# Side-chain swaps in an antibody Fv designed against ZapA

## The starting design

The starting design was an antibody Fv directed at ZapA, a cell division protein from Gammaproteobacteria. Every structure and binding outcome described here was computed, and none was measured by experiment.

Target sequence: MEKSKVDINILGQDVSVMCTDDEKRILLKSRDRIVAEAEKVKEQTKNVGHDYFLVLVLLNIAGSDIKNQIKLDELSSVEKSLDIINEKIEEALK

Starting design: VH: QVKLVESGGGVVQPGRSLRLSCEASGFEYDDDAMHWVRQAPGKGLEWVAVIYFVSGNKYYADSVKGRFTISRDNSKNTVFMQMDSLRAEDTAVYYCHRELLIDGEWYSYWGQGTLVTVSS VL: DIQMTQSPSTLSASVGDRVTITCRASQSISKSLAWYQQKAGKAPKLLIYKASSLQSGVPSRFSGSGSETDFTLTISSLQPDDVATYYCQQSFLAPHTFGQGTKVEIK

Backbone model:
């Protein structure tokens, strides 16, 4: 896969990254997600310092990631339970 | 060669609608965003709206929120602004505007503007 | 919304004078500030991006400084071609607000 240089701005910071086409798509979606979370934090808090503002944005993103990980763990538990049920059904049909 | 061309301006009565178009050439549409900026006669610049091309995320100035809708036609390299419930204070020249970051340098591109006049 | 307060509203100076225009943000915008020049009947032209970076093709008599909330555009030696209205704009958060503008005239 061929990589190319991608320049983007995220919350005022210019960033250069070497990306494949697939990685570029993820990078741009990530930038848009960070902007969206910053817009949410702006509406909730005003007149805070720049560093504090960025920490709030990071907390929102990290918190969302933790919630998603918990849901993924719950889905894995459901899948294991379904596998056990399927095995019991297959045994009963012998 | 980079070029932006606005169209769709005109004279309308309050409460009516207009749709503005911004055609772009020489741009890659996947990487960035397009903005609308307006300027009332004899007044300053006012940012109006943005659409981010990858996500489709849209943001609006409070003065137009709920009345204006920015959108994009990917197949025609065109960004639109549907302007509903027009008011006299919406009278302005409307510019489409794009900023690109190329090799560490920022570039700013503007169309020539299209005039919208809202009067009875 | 982030308010951008620009001053002065109108500035009259002689050719060769040092001219200073200020722009203040109501909250930190880091260095996400641009300065535009607009001449009558024309679209704005970018002069300075990221608070202090000079756009290619812009005369070196233009300079920008500042970060966070307080920003300055300086014309080291005013020329007749610099008669225009100048705007700051923040691009940190939507809406990407402009200052009110500064009209620069020659005495």

Numbering runs sequentially along each chain. Antibody residues are marked VH or VL, and unmarked residues belong to ZapA.

The Fv lay across ZapA's helices and strands. VH D31 formed a salt bridge with K24, while CDR-H2 rested on helical L28, K29, D32 and E39. CDR-H3 covered strand residues D7, I8, N9 and D14, and VL K50 paired with D14. In CDR-L3, VL F92 and VL L93 lay against a patch around F53, and VL A94 made backbone hydrogen bonds with E39 and K42.

Each variant was compared with its parent, the best design up to that point.

## VL S28→D

VL S28, in CDR-L1, only grazed H50. With aspartate there, predicted binding was greatly weakened, and the parent was kept. No reliable pose emerged, and the serine's marginal contact did not explain so large a loss.

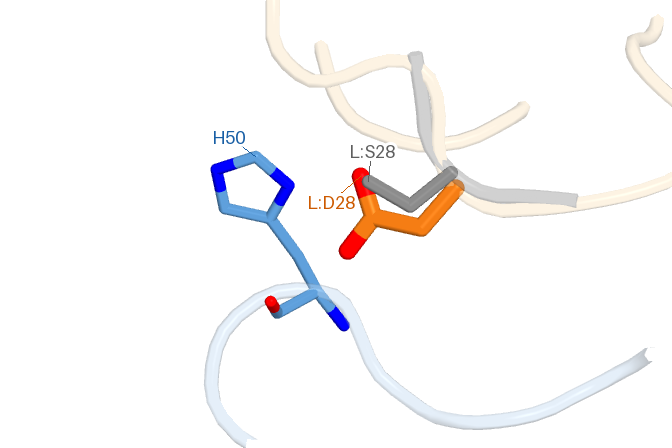
VL S28→D overlaid on the parent's pose near H50, with the old side chain gray, the new one orange and ZapA residues blue. Only one of the repeated predictions is pictured each time, with dashes for its possible hydrogen bonds; some don't hold up in repeat predictions, and the text doesn't count them.

## VH Y52→R

VH Y52, in CDR-H2, packed against D32. The arginine variant was predicted to bind better and became the parent. VH R52 kept the packing and added a salt bridge to D32, while VH D31 gained a backbone hydrogen bond with R31. These gains plausibly outweighed repulsion between the new arginine and nearby R31.

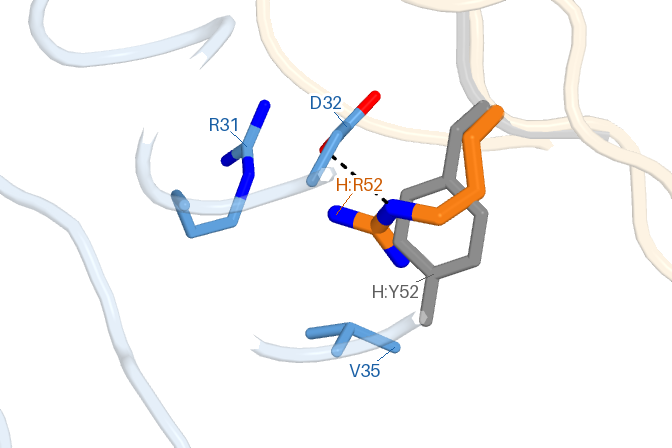
VH Y52→R with ZapA R31, D32 and V35.

## VL S28→D alongside VH R52

In the new parent, VL S28 still only brushed H50. Under the aspartate swap, interaction with ZapA was predicted to be strongly disfavoured, and the serine stayed. Again the variant could not be placed with confidence, leaving the cause unclear.

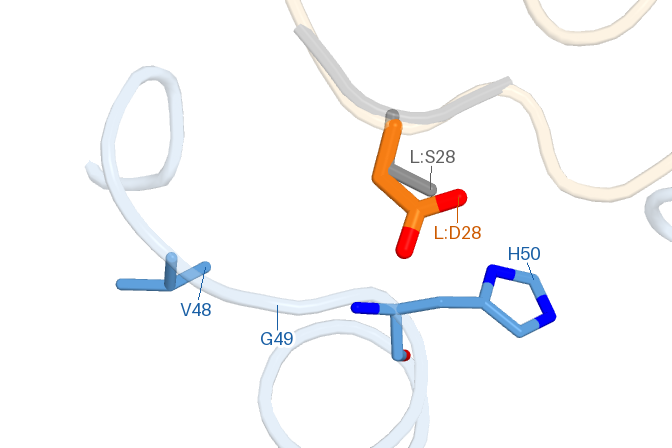
VL S28→D overlaid on the parent's pose near ZapA V48, G49 and H50.

## VL S28→D and VL A94→D

This variant changed both VL S28, at the edge of H50, and VL A94, whose backbone bonded with E39 and K42. Computationally, it bound far less favourably than the parent and was discarded.

VL D28 packed on H50. VL D94 kept the bond to E39 but lost that to K42, and VH R52 lost its salt bridge. Placing a carboxylate beside E39 was probably repulsive, but the VL 28 swap had already done comparable harm alone, so the cost at VL 94 could not be separated.

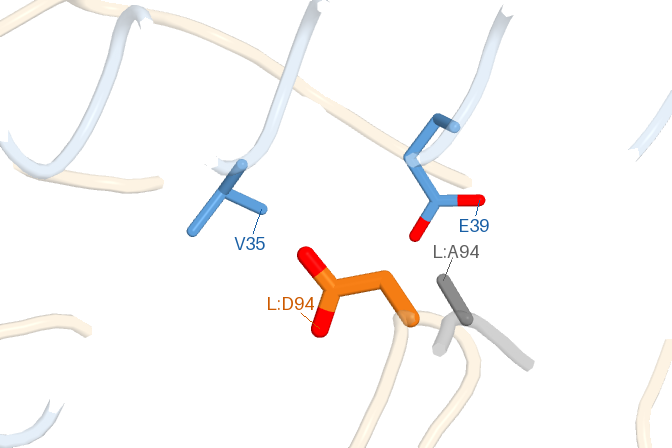
VL A94→D with ZapA V35 and E39.

## VH N57→L

VH N57, in CDR-H2, made glancing contact with D32 and A36. Leucine weakened predicted binding and was not retained. It packed on D32, and VH D31 gained packing on K24, but VH D31 lost its bond with R31 and VL L93 left F53. A nonpolar side chain may have been a poor neighbour for the charged D32, or may have shifted the Fv.

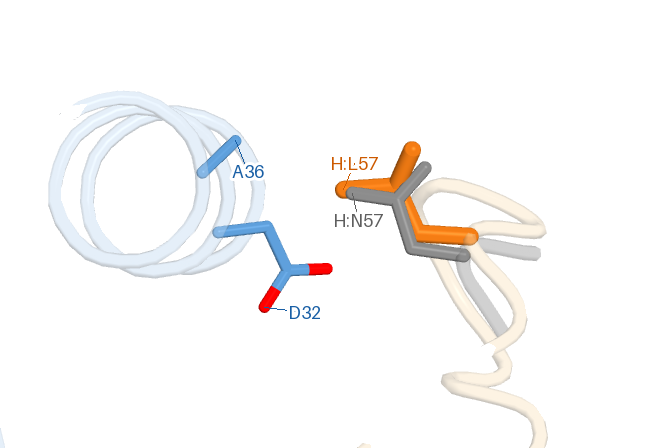
VH N57→L with ZapA D32 and A36.

## VH I102→R

VH I102, in CDR-H3, scarcely reached D7. Relative to the parent, the arginine variant was expected to bind far worse, and it was dropped. It had no dependable pose, despite offering an opposite charge to D7. The isoleucine may have supported the loop's shape, though its contacts gave no explanation.

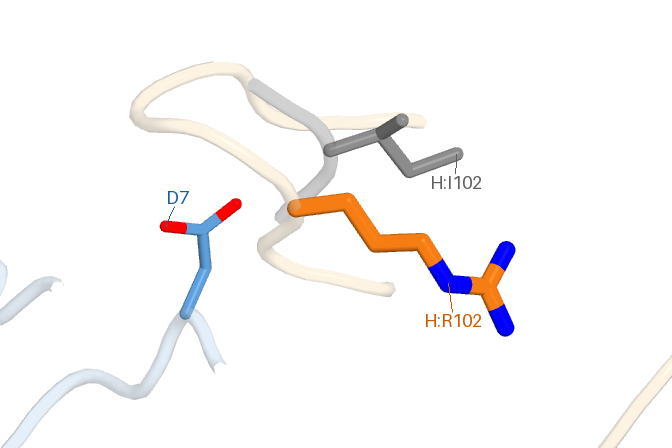
VH I102→R overlaid on the parent's pose near ZapA D7.

## VL L93→A

VL L93 packed against A38, K42 and F53. With alanine in its place, the modelled interaction was heavily disfavoured, so leucine was kept. No convincing complex was obtained. A methyl group probably could not fill the space between the F53 ring and the aliphatic stem of K42.

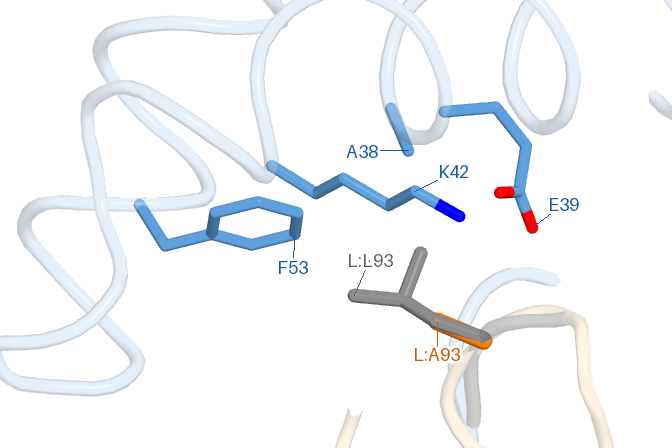
VL L93→A overlaid on the parent's pose near ZapA A38, E39, K42 and F53.

## VL Q27→R

VL Q27, in CDR-L1, rested on K46. In the calculations, the arginine variant bound more favourably than the parent and replaced it. VL R27 still packed on K46, and now hydrogen-bonded to T45 and to the backbone of K42 and T45. Helix ends often expose carbonyl oxygens, and a long hydrogen-bond donor probably suited them despite the surrounding lysines.

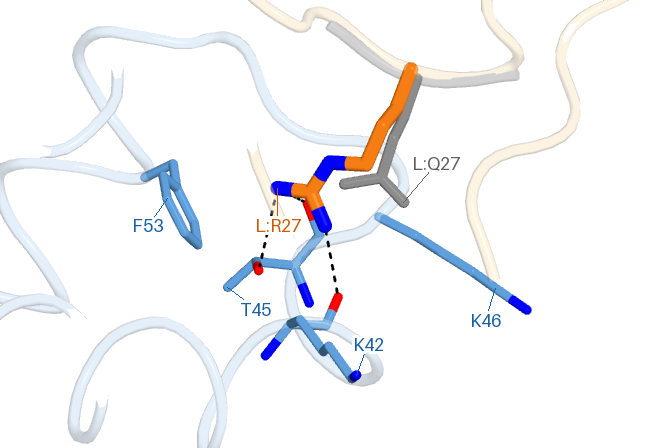
VL Q27→R with ZapA K42, T45, K46 and F53.

## VL S28→D alongside VL R27

VL S28, still barely in contact with H50, was swapped for aspartate next to the new arginine. Predicted binding was essentially unchanged, and the parent stood. VL D28 packed on H50 and hydrogen-bonded to its backbone. The neighbouring arginine may have offset the negative charge or anchored the loop, making a previously damaging swap tolerable.

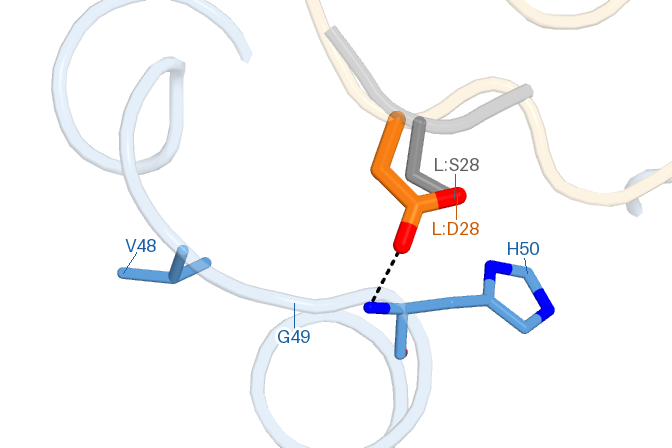
VL S28→D with ZapA V48, G49 and H50.

## VL F92→T

VL F92 lay against L11, H50 and F53. The threonine variant was predicted to bind far worse than the parent and was set aside. Its pose was unresolved. A short, polar side chain was probably inadequate for this largely hydrophobic patch.

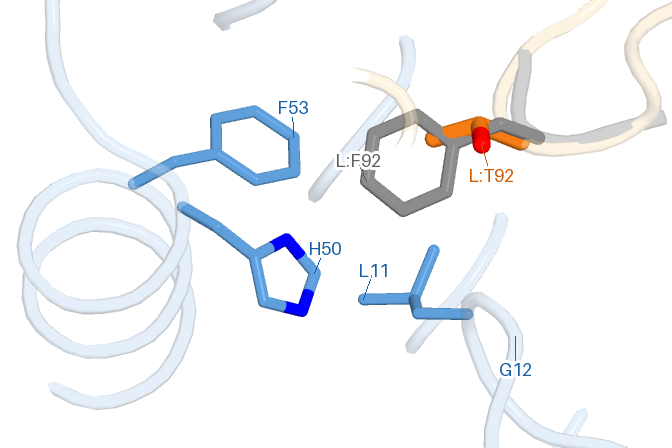
VL F92→T overlaid on the parent's pose near ZapA L11, G12, H50 and F53.

## VH R52→Q and VL S32→T

VH R52 packed on R31 and D32 and formed a salt bridge with the latter, while VL S32 lightly touched L11 and G12. Under the paired swaps, interaction was predicted to be sharply disfavoured, and neither was kept. No trustworthy pose was found. Reduced packing at VH 52 or crowding by the threonine's added methyl group could have been responsible, but neither swap was tested alone.

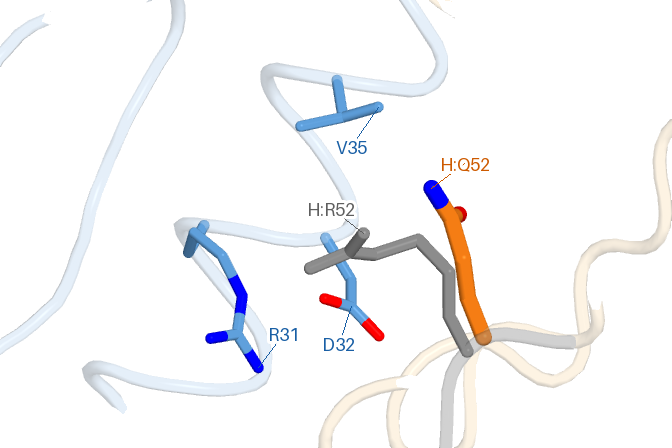
VH R52→Q overlaid on the parent's pose near ZapA R31, D32 and V35.

## VL F92→L and VL P95→G

Both swaps fell in CDR-L3, where VL F92 contacted L11, H50 and F53, and VL P95 skimmed K42. Computationally, the variant bound favourably compared with the parent, and both swaps were carried forward.

VL L92 packed only on L11, and VL G95 grazed E39. VL A94 gained packing on E39 but lost its bond with K42, VL L93 left A38, and VL R27 lost its bond to the T45 backbone. These contacts did not readily explain the gain. Glycine may have let the loop relax while leucine preserved a hydrophobic contact, but neither could be credited individually.

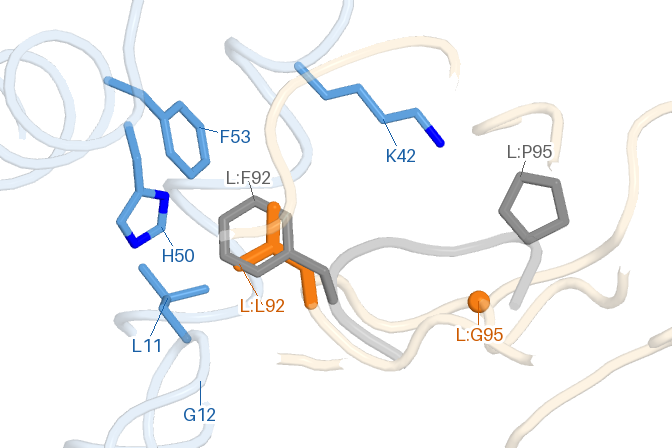
VL F92→L and VL P95→G with ZapA L11, G12, K42, H50 and F53.

## VH S55→E and VH L101→V

VH S55 packed on D32 and hydrogen-bonded to it through both side chain and backbone. VH L101 covered D7, I8 and D14. Together, the swaps weakened predicted binding, and the parent was retained.

VH E55 gained a salt bridge with K29 but lost the side-chain bond to D32. VH V101 reached only D7, and VH W106 lost its packing on D14. New contacts elsewhere, including VH R52 with V35 and VL L92 with F53, evidently did not compensate. Either the lost hydrogen bond or the thinner coverage of the strands could have accounted for the decline.

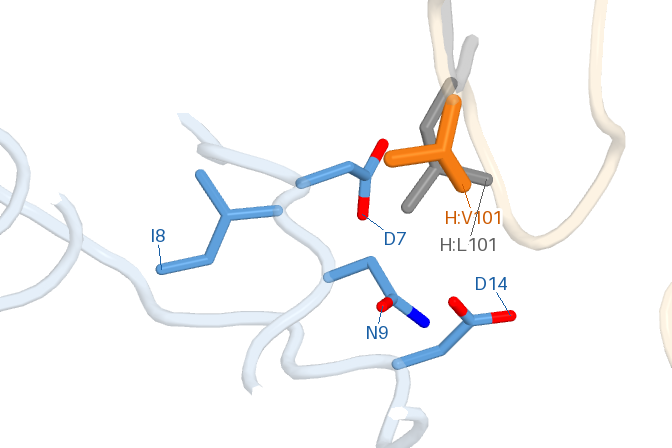
VH L101→V with ZapA D7, I8, N9 and D14.

## VH S55→D

Here VH S55, the hydrogen-bonding partner of D32, was changed alone. Relative to the parent, the aspartate variant was expected to bind far worse and was rejected. It gave no credible pose. Aspartate probably set one carboxylate against another in place of a hydroxyl donor, whereas the longer glutamate had been able to reach K29.

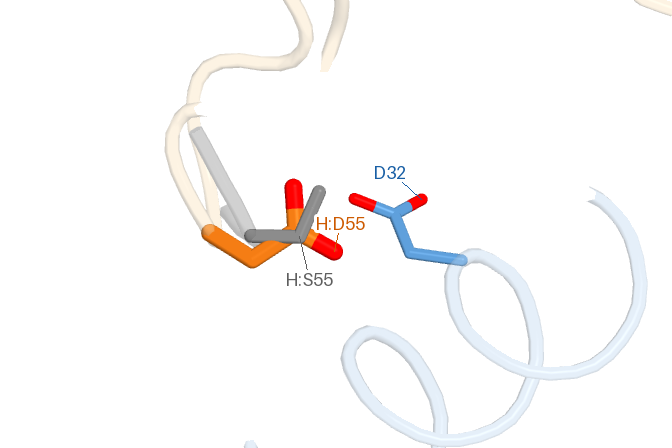
VH S55→D overlaid on the parent's pose near ZapA D32.

## VH R52→Y

This swap restored the original tyrosine in place of the arginine that packed on R31 and paired with D32. The predicted interaction was largely unaffected, and arginine remained. VH Y52 packed on both residues, although the salt bridge and the bond between VH D31 and R31 were gone. In this background, a large side chain apparently sufficed without the charge.

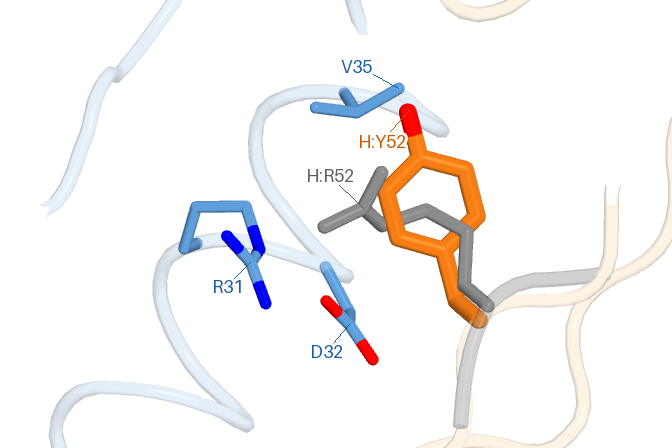
VH R52→Y with ZapA R31, D32 and V35.

## What ZapA favoured in a binder

The best design carried VH Y52→R, VL Q27→R, VL F92→L and VL P95→G. Its interface was modelled with confidence, and it was predicted to bind far better than the starting design.

Final design: VH: QVKLVESGGGVVQPGRSLRLSCEASGFEYDDDAMHWVRQAPGKGLEWVAVIRFVSGNKYYADSVKGRFTISRDNSKNTVFMQMDSLRAEDTAVYYCHRELLIDGEWYSYWGQGTLVTVSS VL: DIQMTQSPSTLSASVGDRVTITCRASRSISKSLAWYQQKAGKAPKLLIYKASSLQSGVPSRFSGSGSETDFTLTISSLQPDDVATYYCQQSLLAGHTFGQGTKVEIK

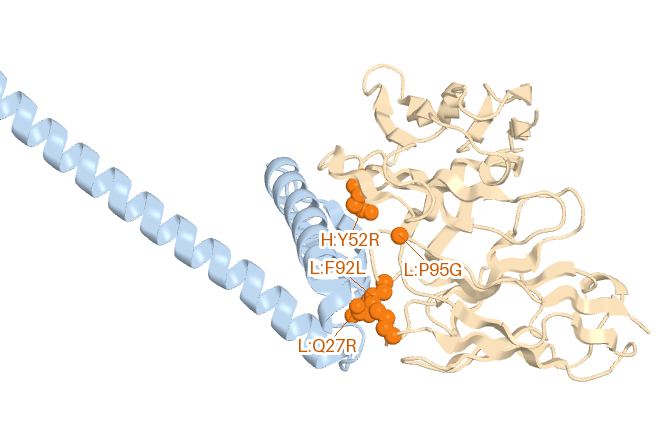
The final complex, with ZapA pale blue, the Fv pale orange and side chains that differ from the start as orange spheres.

The predictions favoured substantial hydrophobic side chains in CDR-L3: leucine at VL 93 against K42 and F53, and leucine or phenylalanine at VL 92 against L11. Glycine at VL 95 was favoured in combination with VL L92. Near the helix end at K42 and T45, they preferred arginine at VL 27. Around D32, they favoured a small hydrogen-bond donor at VH 55 and a large residue at VH 52, where arginine's advantage over tyrosine depended on the background. The best design also kept VH L101, VH D103, VH W106 and VL K50 on the strands, and VH D31 against K24, though none was tested alone.

The predictions argued against small residues at VL 92 or VL 93, aspartate at VH 55, leucine at VH 57 and arginine at VH 102. Aspartate at VL 94, beside E39, remained suspect, and aspartate at VL 28 was tolerated only alongside VL R27, with no predicted benefit.